# Side-chain replacements in a minibinder against contactin-associated protein-like 3B

The target, the laminin G-like domain of human contactin-associated protein-like 3B: VPVTFLSSRSYLALPGNSGEDKVSVTFQFRTWNRAGHLLFGELQRGSGSFVLFLKDGKLKLSLFQAGQSPRNVTAGAGLNDGQWHSVSFSAKWSHMNVVVDDDTAVQPLVAVLIDSGDTYYFGGCLGNSSGSGCKSPLGGFQGCLRLITIGDKAVDPILVQQGALGSFRDLQIDSC

The starting binder, a helical design of 72 residues: SELEELIKAVKEFKQAEREFAELRKKKLEEAKSEEERKKVLAELAGIGLGIILKYVEYFWSDEYDEVWKQAQ

Predicted structure:
Amino acid sequence: VPVTFLSSRSYLALPGNSGEDKVSVTFQFRTWNRAGHLLFGELQRGSGSFVLFLKDGKLKLSLFQAGQSPRNVTAGAGLNDGQWHSVSFSAKWSHMNVVVDDDTAVQPLVAVLIDSGDTYYFGGCLGNSSGSGCKSPLGGFQGCLRLITIGDKAVDPILVQQGALGSFRDLQIDSC
Amino acid sequence: SELEELIKAVKEFKQAEREFAELRKKKLEEAKSEEERKKVLAELAGIGLGIILKYVEYFWSDEYDEVWKQAQ
């Protein structure tokens, strides 16, 4: 079941794997846009955060741990071609790993436990919780997502539509 | 210069992150219920993302790691 992000303000907020010692997310996306925020999450107790975004048709990830310089990876090219692309992101105590289709990027991390936060945010500008717009040079993701898995649990967008899972703004669910 | 601009941006980012950490601590200490805590966490996530997005392009500079080590 695909989900369409209609505008740069569209977002999907889903429960993360709070308390797990890793971050693990998979999904597929398609877009025509060269840039946009795809995924944002915090680590437990404000110990860090991560942002996954598209820029210049490439997938980019920055992960921040308190007191450390950011860790960055880039994967893929020409991803804004309107075709479905698969993404797998994981971060553990020793490294982070992004796979886009067949292109793998790995970056070592400081050997400190990665402890997942409570909520992962796909797309959109989070500005404030009331949904006011935000300004970003990249803008929010516009396009479609499908086959979202957080940890080992598949996300059912129909439950999101029904109000039984997470929250969202400006999405078309079960269409692309 | 581009290097001077990078140094300034890194210093600003580090200061914003310190101020955000203080704000986060204060807001979570003030929350009195689980519902209030959830609202506060969502608000903080938006502020945190906004700080990151303001500076994200500087993180990809070749000089960033050296500047990060030297900036206060």
């Amino acid at each position: 079941v695909p989900v369409t992000f209609l505008s740069s303000r569209s977002y999907l907020a889903l429960p993360g794997n709070s308390g797990e010692d890793k971050v693990s997310v998979t999904f597929q996306f398609r877009t025509w846009n060269r840039a946009g925020h795809l995924l944002f999450g915090e680590l437990q107790r404000g110990s860090g955060s991560f942002v996954l975004f598209l820029k210049d048709g490439k997938l980019k990830l920055s992960l921040f741990q308190a007191g450390q310089s950011p860790r960055n990876v880039t994967a893929g090219a020409g991803l804004n071609d309107g075709q479905w692309h698969s993404v797998s992101f994981s971060a553990k105590w020793s490294h982070m790993n992004v796979v886009v289709d067949d292109d793998t990027a790995v970056q070592p991390l400081v050997a400190v436990l990665i402890d997942s936060g409570d909520t992962y945010y796909f797309g959109g500008c989070l500005g404030n919780s009331s949904g006011s717009g935000c300004k970003s040079p990249l803008g929010g993701f516009q396009g479609c997502l499908r086959l979202i898995t957080i940890g080992d649990k598949a996300v059912d967008p129909i439950l999101v539509q029904q109000g039984a899972l997470g929250s969202f703004r400006d999405l078309q669910i079960d269409s692309c | 210069s581009e290097l001077e601009e990078l140094i300034k941006a890194v210093k600003e980012f580090k200061q914003a992150e310190r101020e955000f950490a203080e704000l986060r601590k204060k807001k979570l200490e003030e929350a009195k219920s689980e519902e209030e805590r959830k609202k506060v966490l969502a608000e903080l996530a938006g502020i945190g993302l906004g700080i990151i997005l303001k500076y994200v392009e500087y993180f990809w500079s070749d000089e960033y790691d050296e500047v990060w080590k030297q900036a206060q």

The site combined strand residues of the target, including Phe40, Phe53, Phe64 and Tyr121, with neighboring loops. The binder's second helix supplied most contacts, its first reached target Phe64 and Gly46, and its third lay against the target loop from Gln68 to Pro70.

All structures and binding outcomes here were computed predictions, not measurements. Each candidate was made from the running best and compared with it.

## Ile52 to Arg

Binder Ile52, in helix 2, rested against target Phe64. With Arg there, the predicted interface was about as stable as before, and the starting design stayed. Arginine kept that contact and hydrogen-bonded to target Ser49, a gain perhaps offset by the cost of partly burying a charge.

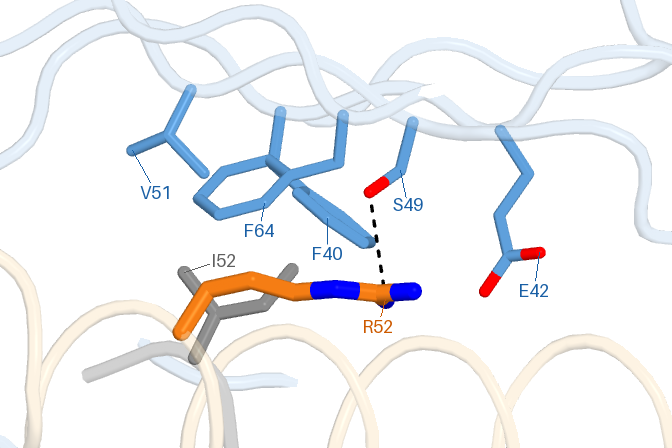
Ile52 to Arg, with the old side chain gray, the new one orange, and target residues including Ser49 and Phe64 blue. Throughout, dashed lines are the polar contacts of just the one model drawn; the text counts only contacts that most of the models share.

## Phe59 to Val

Binder Phe59, in helix 2, touched target Phe64 and Pro70 and made a backbone hydrogen bond to Asn72. With Val, predicted affinity rose sharply, and the replacement was carried forward.

Valine preserved those contacts, while binder Trp60 gained a hydrogen bond to target Ser62 and binder Trp68 reached target Gly67. The smaller side chain may have let its neighbors settle closer.

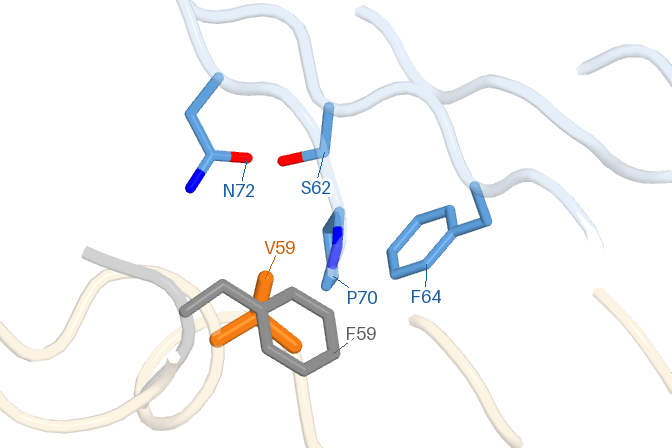
Phe59 to Val, beside target Ser62, Phe64, Pro70 and Asn72.

## Phe20 to Tyr and Ala42 to Leu

Binder Phe20 in helix 1 only grazed target Glu42, as binder Ala42 in helix 2 did target Tyr121. The candidate with Tyr20 and Leu42 was a predicted improvement and became the running best.

Tyrosine lay against target Glu42 and hydrogen-bonded to it, while leucine reached target Tyr11, Tyr121 and Gly127. The hydroxyl, the added nonpolar surface or both could have helped.

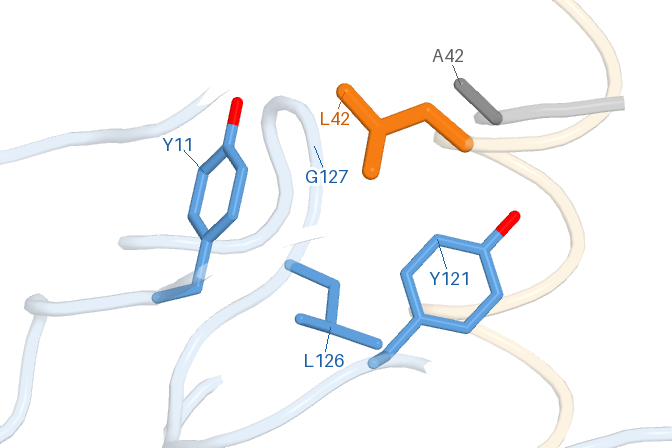
Ala42 to Leu, among target Tyr11, Tyr121, Leu126 and Gly127.

## Trp60 to Phe

Binder Trp60, in helix 2, contacted target Phe53, Lys60 and Asn72 through Thr74, besides bonding to Ser62. The Phe variant was predicted to bind less strongly and was dropped. It lost the hydrogen bond and the contacts with target Val73 and Thr74, probably because a single ring covered too little surface.

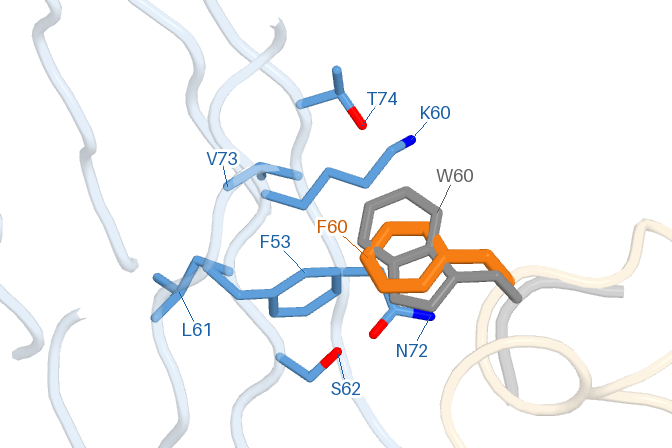
Trp60 to Phe, with target Phe53, Ser62, Val73 and Thr74.

## Trp60 to Ser

Ser next replaced the same binder tryptophan, which spanned the target's strands. This shifted modelled binding unfavorably, so Trp60 stayed. Serine only brushed target Phe53, Ser62 and Asn72, and the lost packing apparently outweighed a new salt bridge between binder Asp65 and target Arg71.

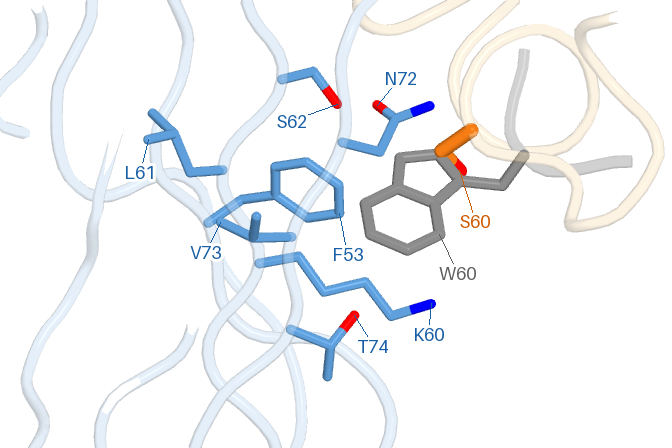
Trp60 to Ser, with target Phe53, Ser62 and Asn72.

## Leu49 to Tyr

Binder Leu49, in helix 2, sat against target His37, Phe40 and Leu126. Tyr there seemed unfavorable to predicted binding and was not kept. The ring retained those partners and added target Gly124, but binder Leu42 lost target Gly127, suggesting that the bulk disturbed nearby packing.

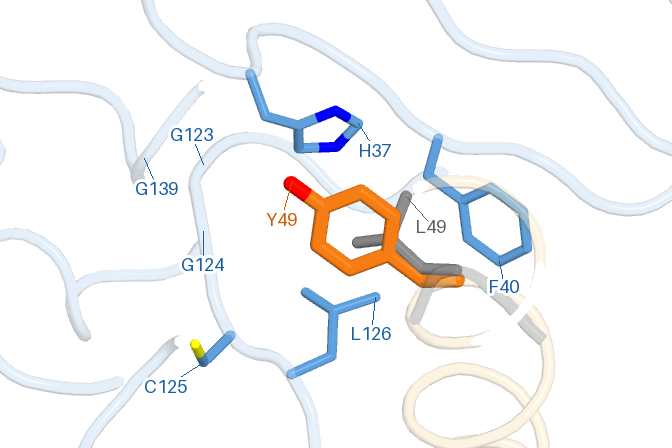
Leu49 to Tyr, among target His37, Phe40, Gly124 and Leu126.

## Tyr20 to His

Binder Tyr20 hydrogen-bonded to target Glu42. After its replacement by His, the modelled interface was less stable, and tyrosine remained. Histidine scarcely met the glutamate, probably being too short to reproduce either the bond or the packing.

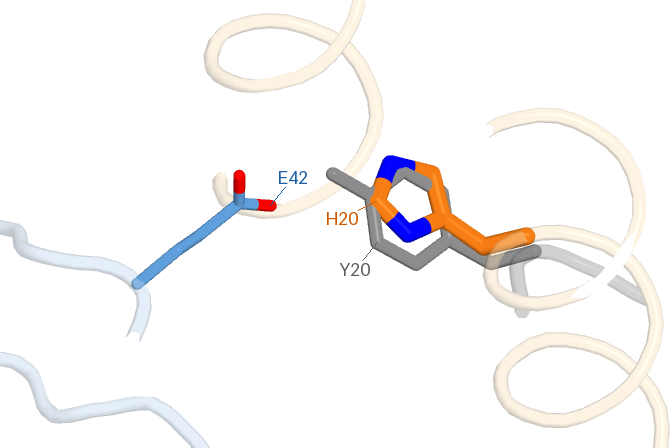
Tyr20 to His, opposite target Glu42.

## Leu49 to Gly

Replacing binder Leu49 with Gly removed the side chain touching target His37, Phe40 and Leu126. Predicted affinity hardly moved, and the running best stood.

Glycine made little contact, but binder Gly46 gained a backbone-to-backbone hydrogen bond with target Gly127, and neighboring contacts were rearranged. A repositioned helix may have compensated for the missing side chain.

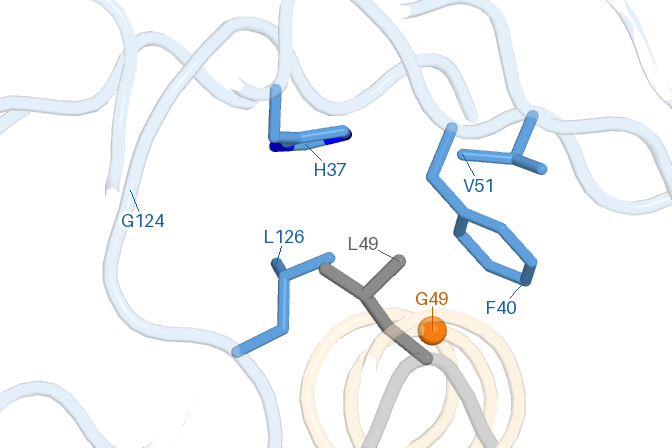
Leu49 to Gly, with target His37, Phe40 and Leu126.

## Arg24 to Lys and Leu49 to Tyr

Binder Arg24, in helix 1, lay along target Glu42 in a salt bridge, while binder Leu49 occupied the patch around target Phe40. The candidate with Lys24 and Tyr49 was a large predicted regression and was discarded.

Lysine kept the bridge without the packing, and tyrosine hydrogen-bonded to target His37. Since Tyr49 alone had cost less, lysine probably added to the penalty in this pairing.

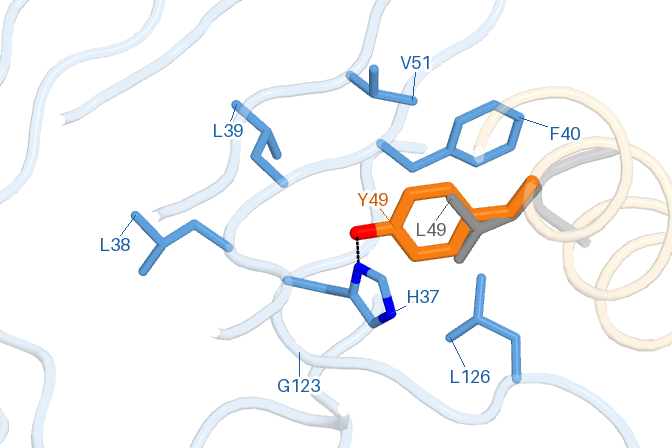
Leu49 to Tyr, beside target His37, Phe40, Val51 and Leu126.

## Ile52 to Leu

Binder Ile52 now touched target Phe40, Val51 and Phe64. The Leu variant was predicted to bind far less strongly and was set aside.

Leucine traded target Phe64 for Ser49 and Phe50. Binder Glu57 also lost its salt bridge to target Lys55, and binder Trp60 its bond to target Ser62. Different branching, at equal size, apparently unsettled contacts farther along the helix.

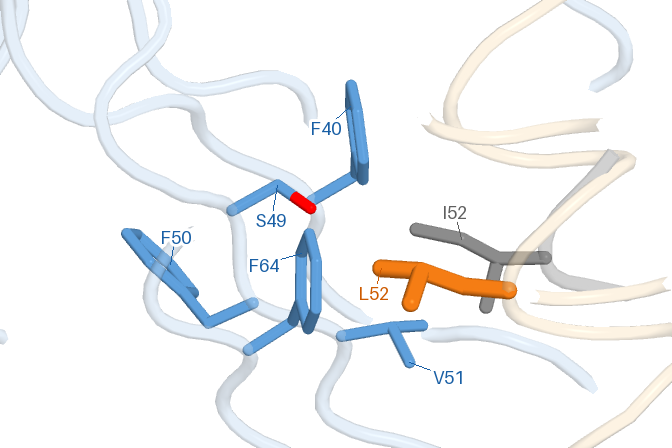
Ile52 to Leu, among target Phe40, Ser49, Phe50, Val51 and Phe64.

## Gly48 to Met

Binder Gly48, in helix 2, hardly reached target Phe40. Met in its place shifted computed binding favorably and joined the running best. It rested on that ring, and binder Arg24 picked up target Gly46. The flexible nonpolar chain likely filled empty space, and methionine also suits a helix better than glycine does.

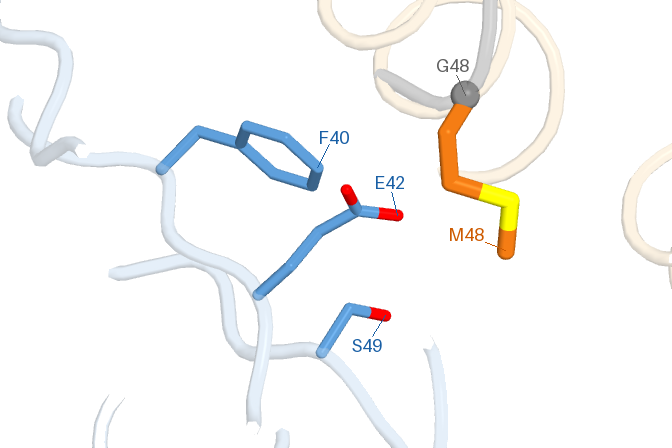
Gly48 to Met, near target Phe40, Glu42 and Ser49.

## Tyr20 to Arg

Arg replaced binder Tyr20, the hydrogen-bonding partner of target Glu42. This appeared strongly unfavorable to predicted binding, so tyrosine stayed. Arginine formed a salt bridge with the glutamate, but binder Leu49 and Ile52 both left target Phe40. Charge pairing seemingly could not substitute for the ring's fit.

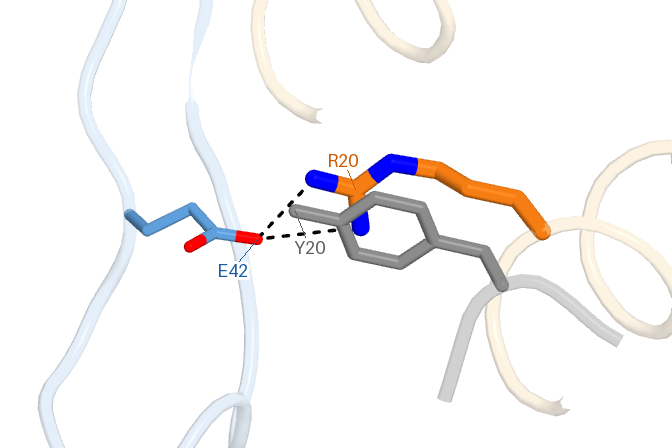
Tyr20 to Arg, opposite target Glu42.

## Leu49 to Ala

Binder Leu49, still against target His37, Phe40 and Leu126, was shortened to Ala. The predicted interface was far less stable, and leucine was retained.

Alanine kept only target Phe40, which binder Ile52 lost. Size alone cannot explain this, since glycine had been tolerated. Perhaps the compensating shift was unavailable with alanine, or with binder Met48 now present.

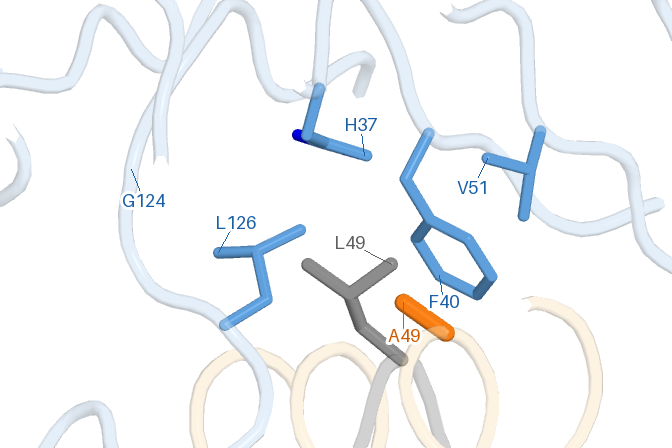
Leu49 to Ala, with target His37, Phe40 and Leu126.

## Glu17 to Tyr and Leu42 to Val

Binder Glu17, in helix 1, skimmed target Phe64, while binder Leu42 contacted target Tyr11, Tyr121 and Leu126. With Tyr17 and Val42, predicted affinity fell steeply, and neither was kept.

Tyrosine settled against target Phe64, but valine made only glancing contacts. Its shorter reach is a plausible cause, although neither replacement was tried alone.

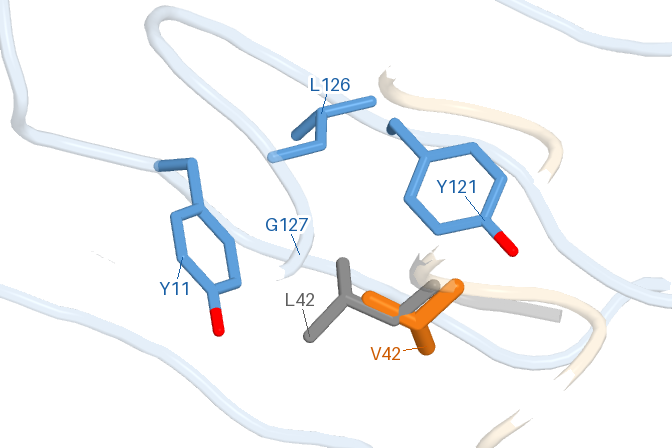
Leu42 to Val, near target Tyr11, Tyr121 and Leu126.

## Trp60 to Tyr

Binder Trp60 covered target Phe53, Lys60, Asn72 and Val73 and bonded to Ser62. The Tyr candidate was a predicted step down from the running best, which stood.

Tyrosine hydrogen-bonded to target Ser62 and the backbones of Leu61 and Val73, yet lost the packing against Val73. Together with the Phe and Ser results, this suggested that the broad indole mattered more than hydrogen bonding.

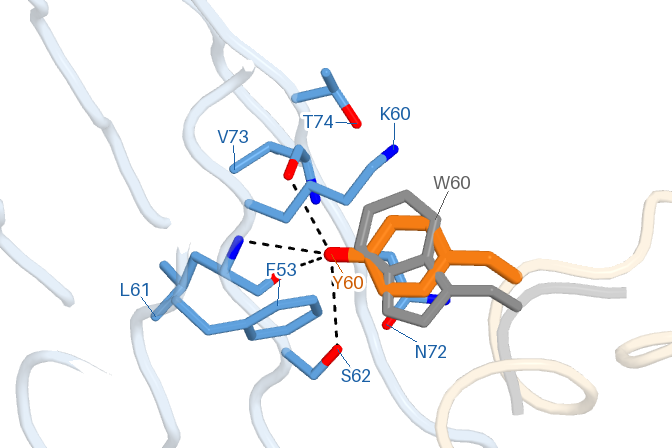
Trp60 to Tyr, with target Phe53, Leu61, Ser62 and Val73.

## Leu49 to Glu and Tyr64 to Leu

Binder Leu49 adjoined target His37, Phe40 and Leu126, and binder Tyr64, in helix 3, leaned on target Pro70. The variant with Glu49 and Leu64 was predicted to bind much less strongly and was dropped.

Glutamate hydrogen-bonded to target His37 and the Leu126 backbone, while leucine met target Ser69 instead of Pro70. Burying a carboxylate may have been costly, but the two effects could not be separated.

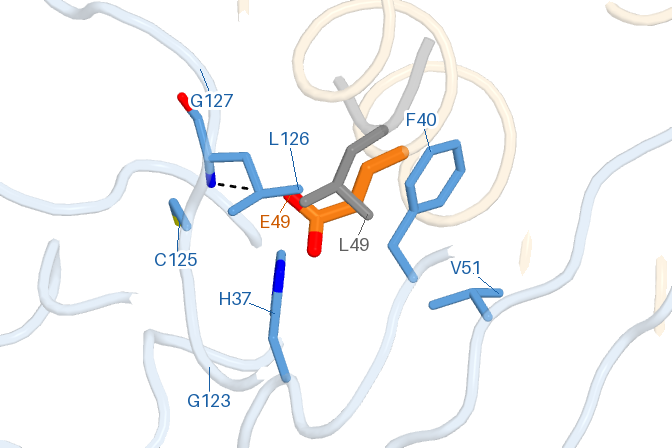
Leu49 to Glu, among target His37, Phe40 and Leu126.

## Arg37 to Trp and Val56 to Glu

In binder helix 2, Arg37 formed a salt bridge with target Asp118, and Val56 touched target Phe53. Trp37 and Glu56 together shifted modelled binding very unfavorably, and neither advanced.

Tryptophan lost the bridge and merely grazed target Tyr121. Glutamate left target Phe53 for salt bridges with Lys55 and Lys60. Either loss could have outweighed the new charge pairs.

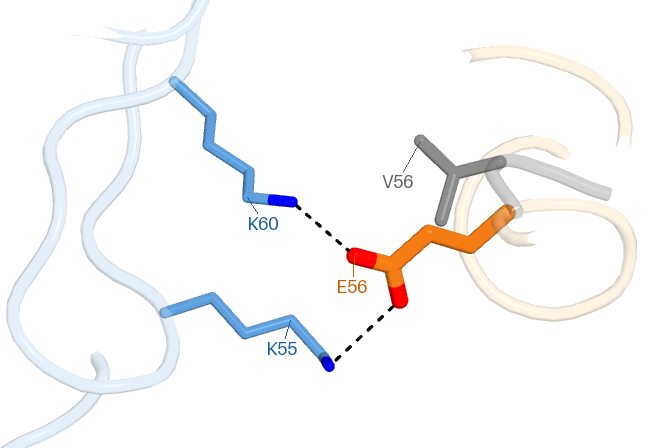
Val56 to Glu near target Lys55 and Lys60, with the old binder laid onto the new pose.

## Leu41 to Ile and Trp68 to Ser

Binder Leu41, in helix 2, made a backbone hydrogen bond to target Tyr121, while binder Trp68, in helix 3, covered target Gly67 through Ser69. Ile41 with Ser68 seemed unfavorable to predicted binding, and the pair was not adopted.

Isoleucine lost the bond, and serine had no lasting contact with the target. Either change might account for the decline.

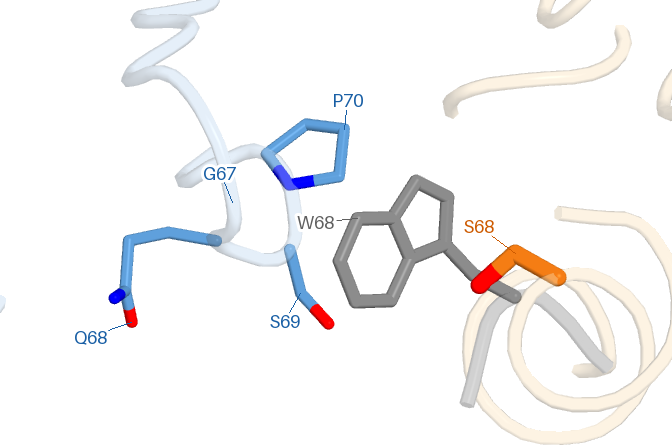
Trp68 to Ser, beside target Gly67, Gln68, Ser69 and Pro70.

## The final design

The overall best carried Phe20 to Tyr, Ala42 to Leu, Gly48 to Met and Phe59 to Val. It was predicted to bind far better than the start, with a confidently modelled interface.

Its sequence: SELEELIKAVKEFKQAEREYAELRKKKLEEAKSEEERKKVLLELAGIMLGIILKYVEYVWSDEYDEVWKQAQ

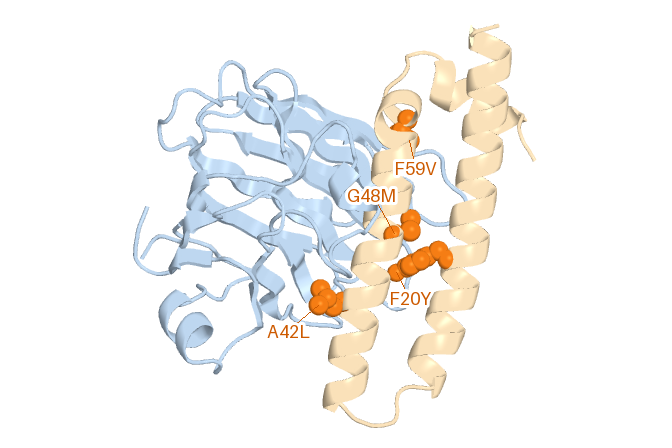
The final complex, with the target pale blue, the binder pale orange, and side chains differing from the start as orange spheres.

## What this target wants from a binder

The predictions favored closely fitted nonpolar side chains along binder helix 2: Met48, Leu49 and Ile52 around target Phe40, Leu42 beside target Tyr121, compact Val59 at target Phe64, and broad Trp60 over target Phe53. Around this core, the favored design paired binder Tyr20 and Arg24 with target Glu42, bridged binder Arg37 and Glu57 to target Asp118 and Lys55 respectively, and laid binder Tyr64 and Trp68 along the target's Gly67 to Pro70 loop.

On the binder, the predictions argued against shrinking Trp60, placing His or Arg at position 20, Leu at 52, or Tyr or Ala at 49, although Gly49 and Arg52 were tolerated in earlier designs. New hydrogen bonds and salt bridges were generally a poor trade when existing packing was lost.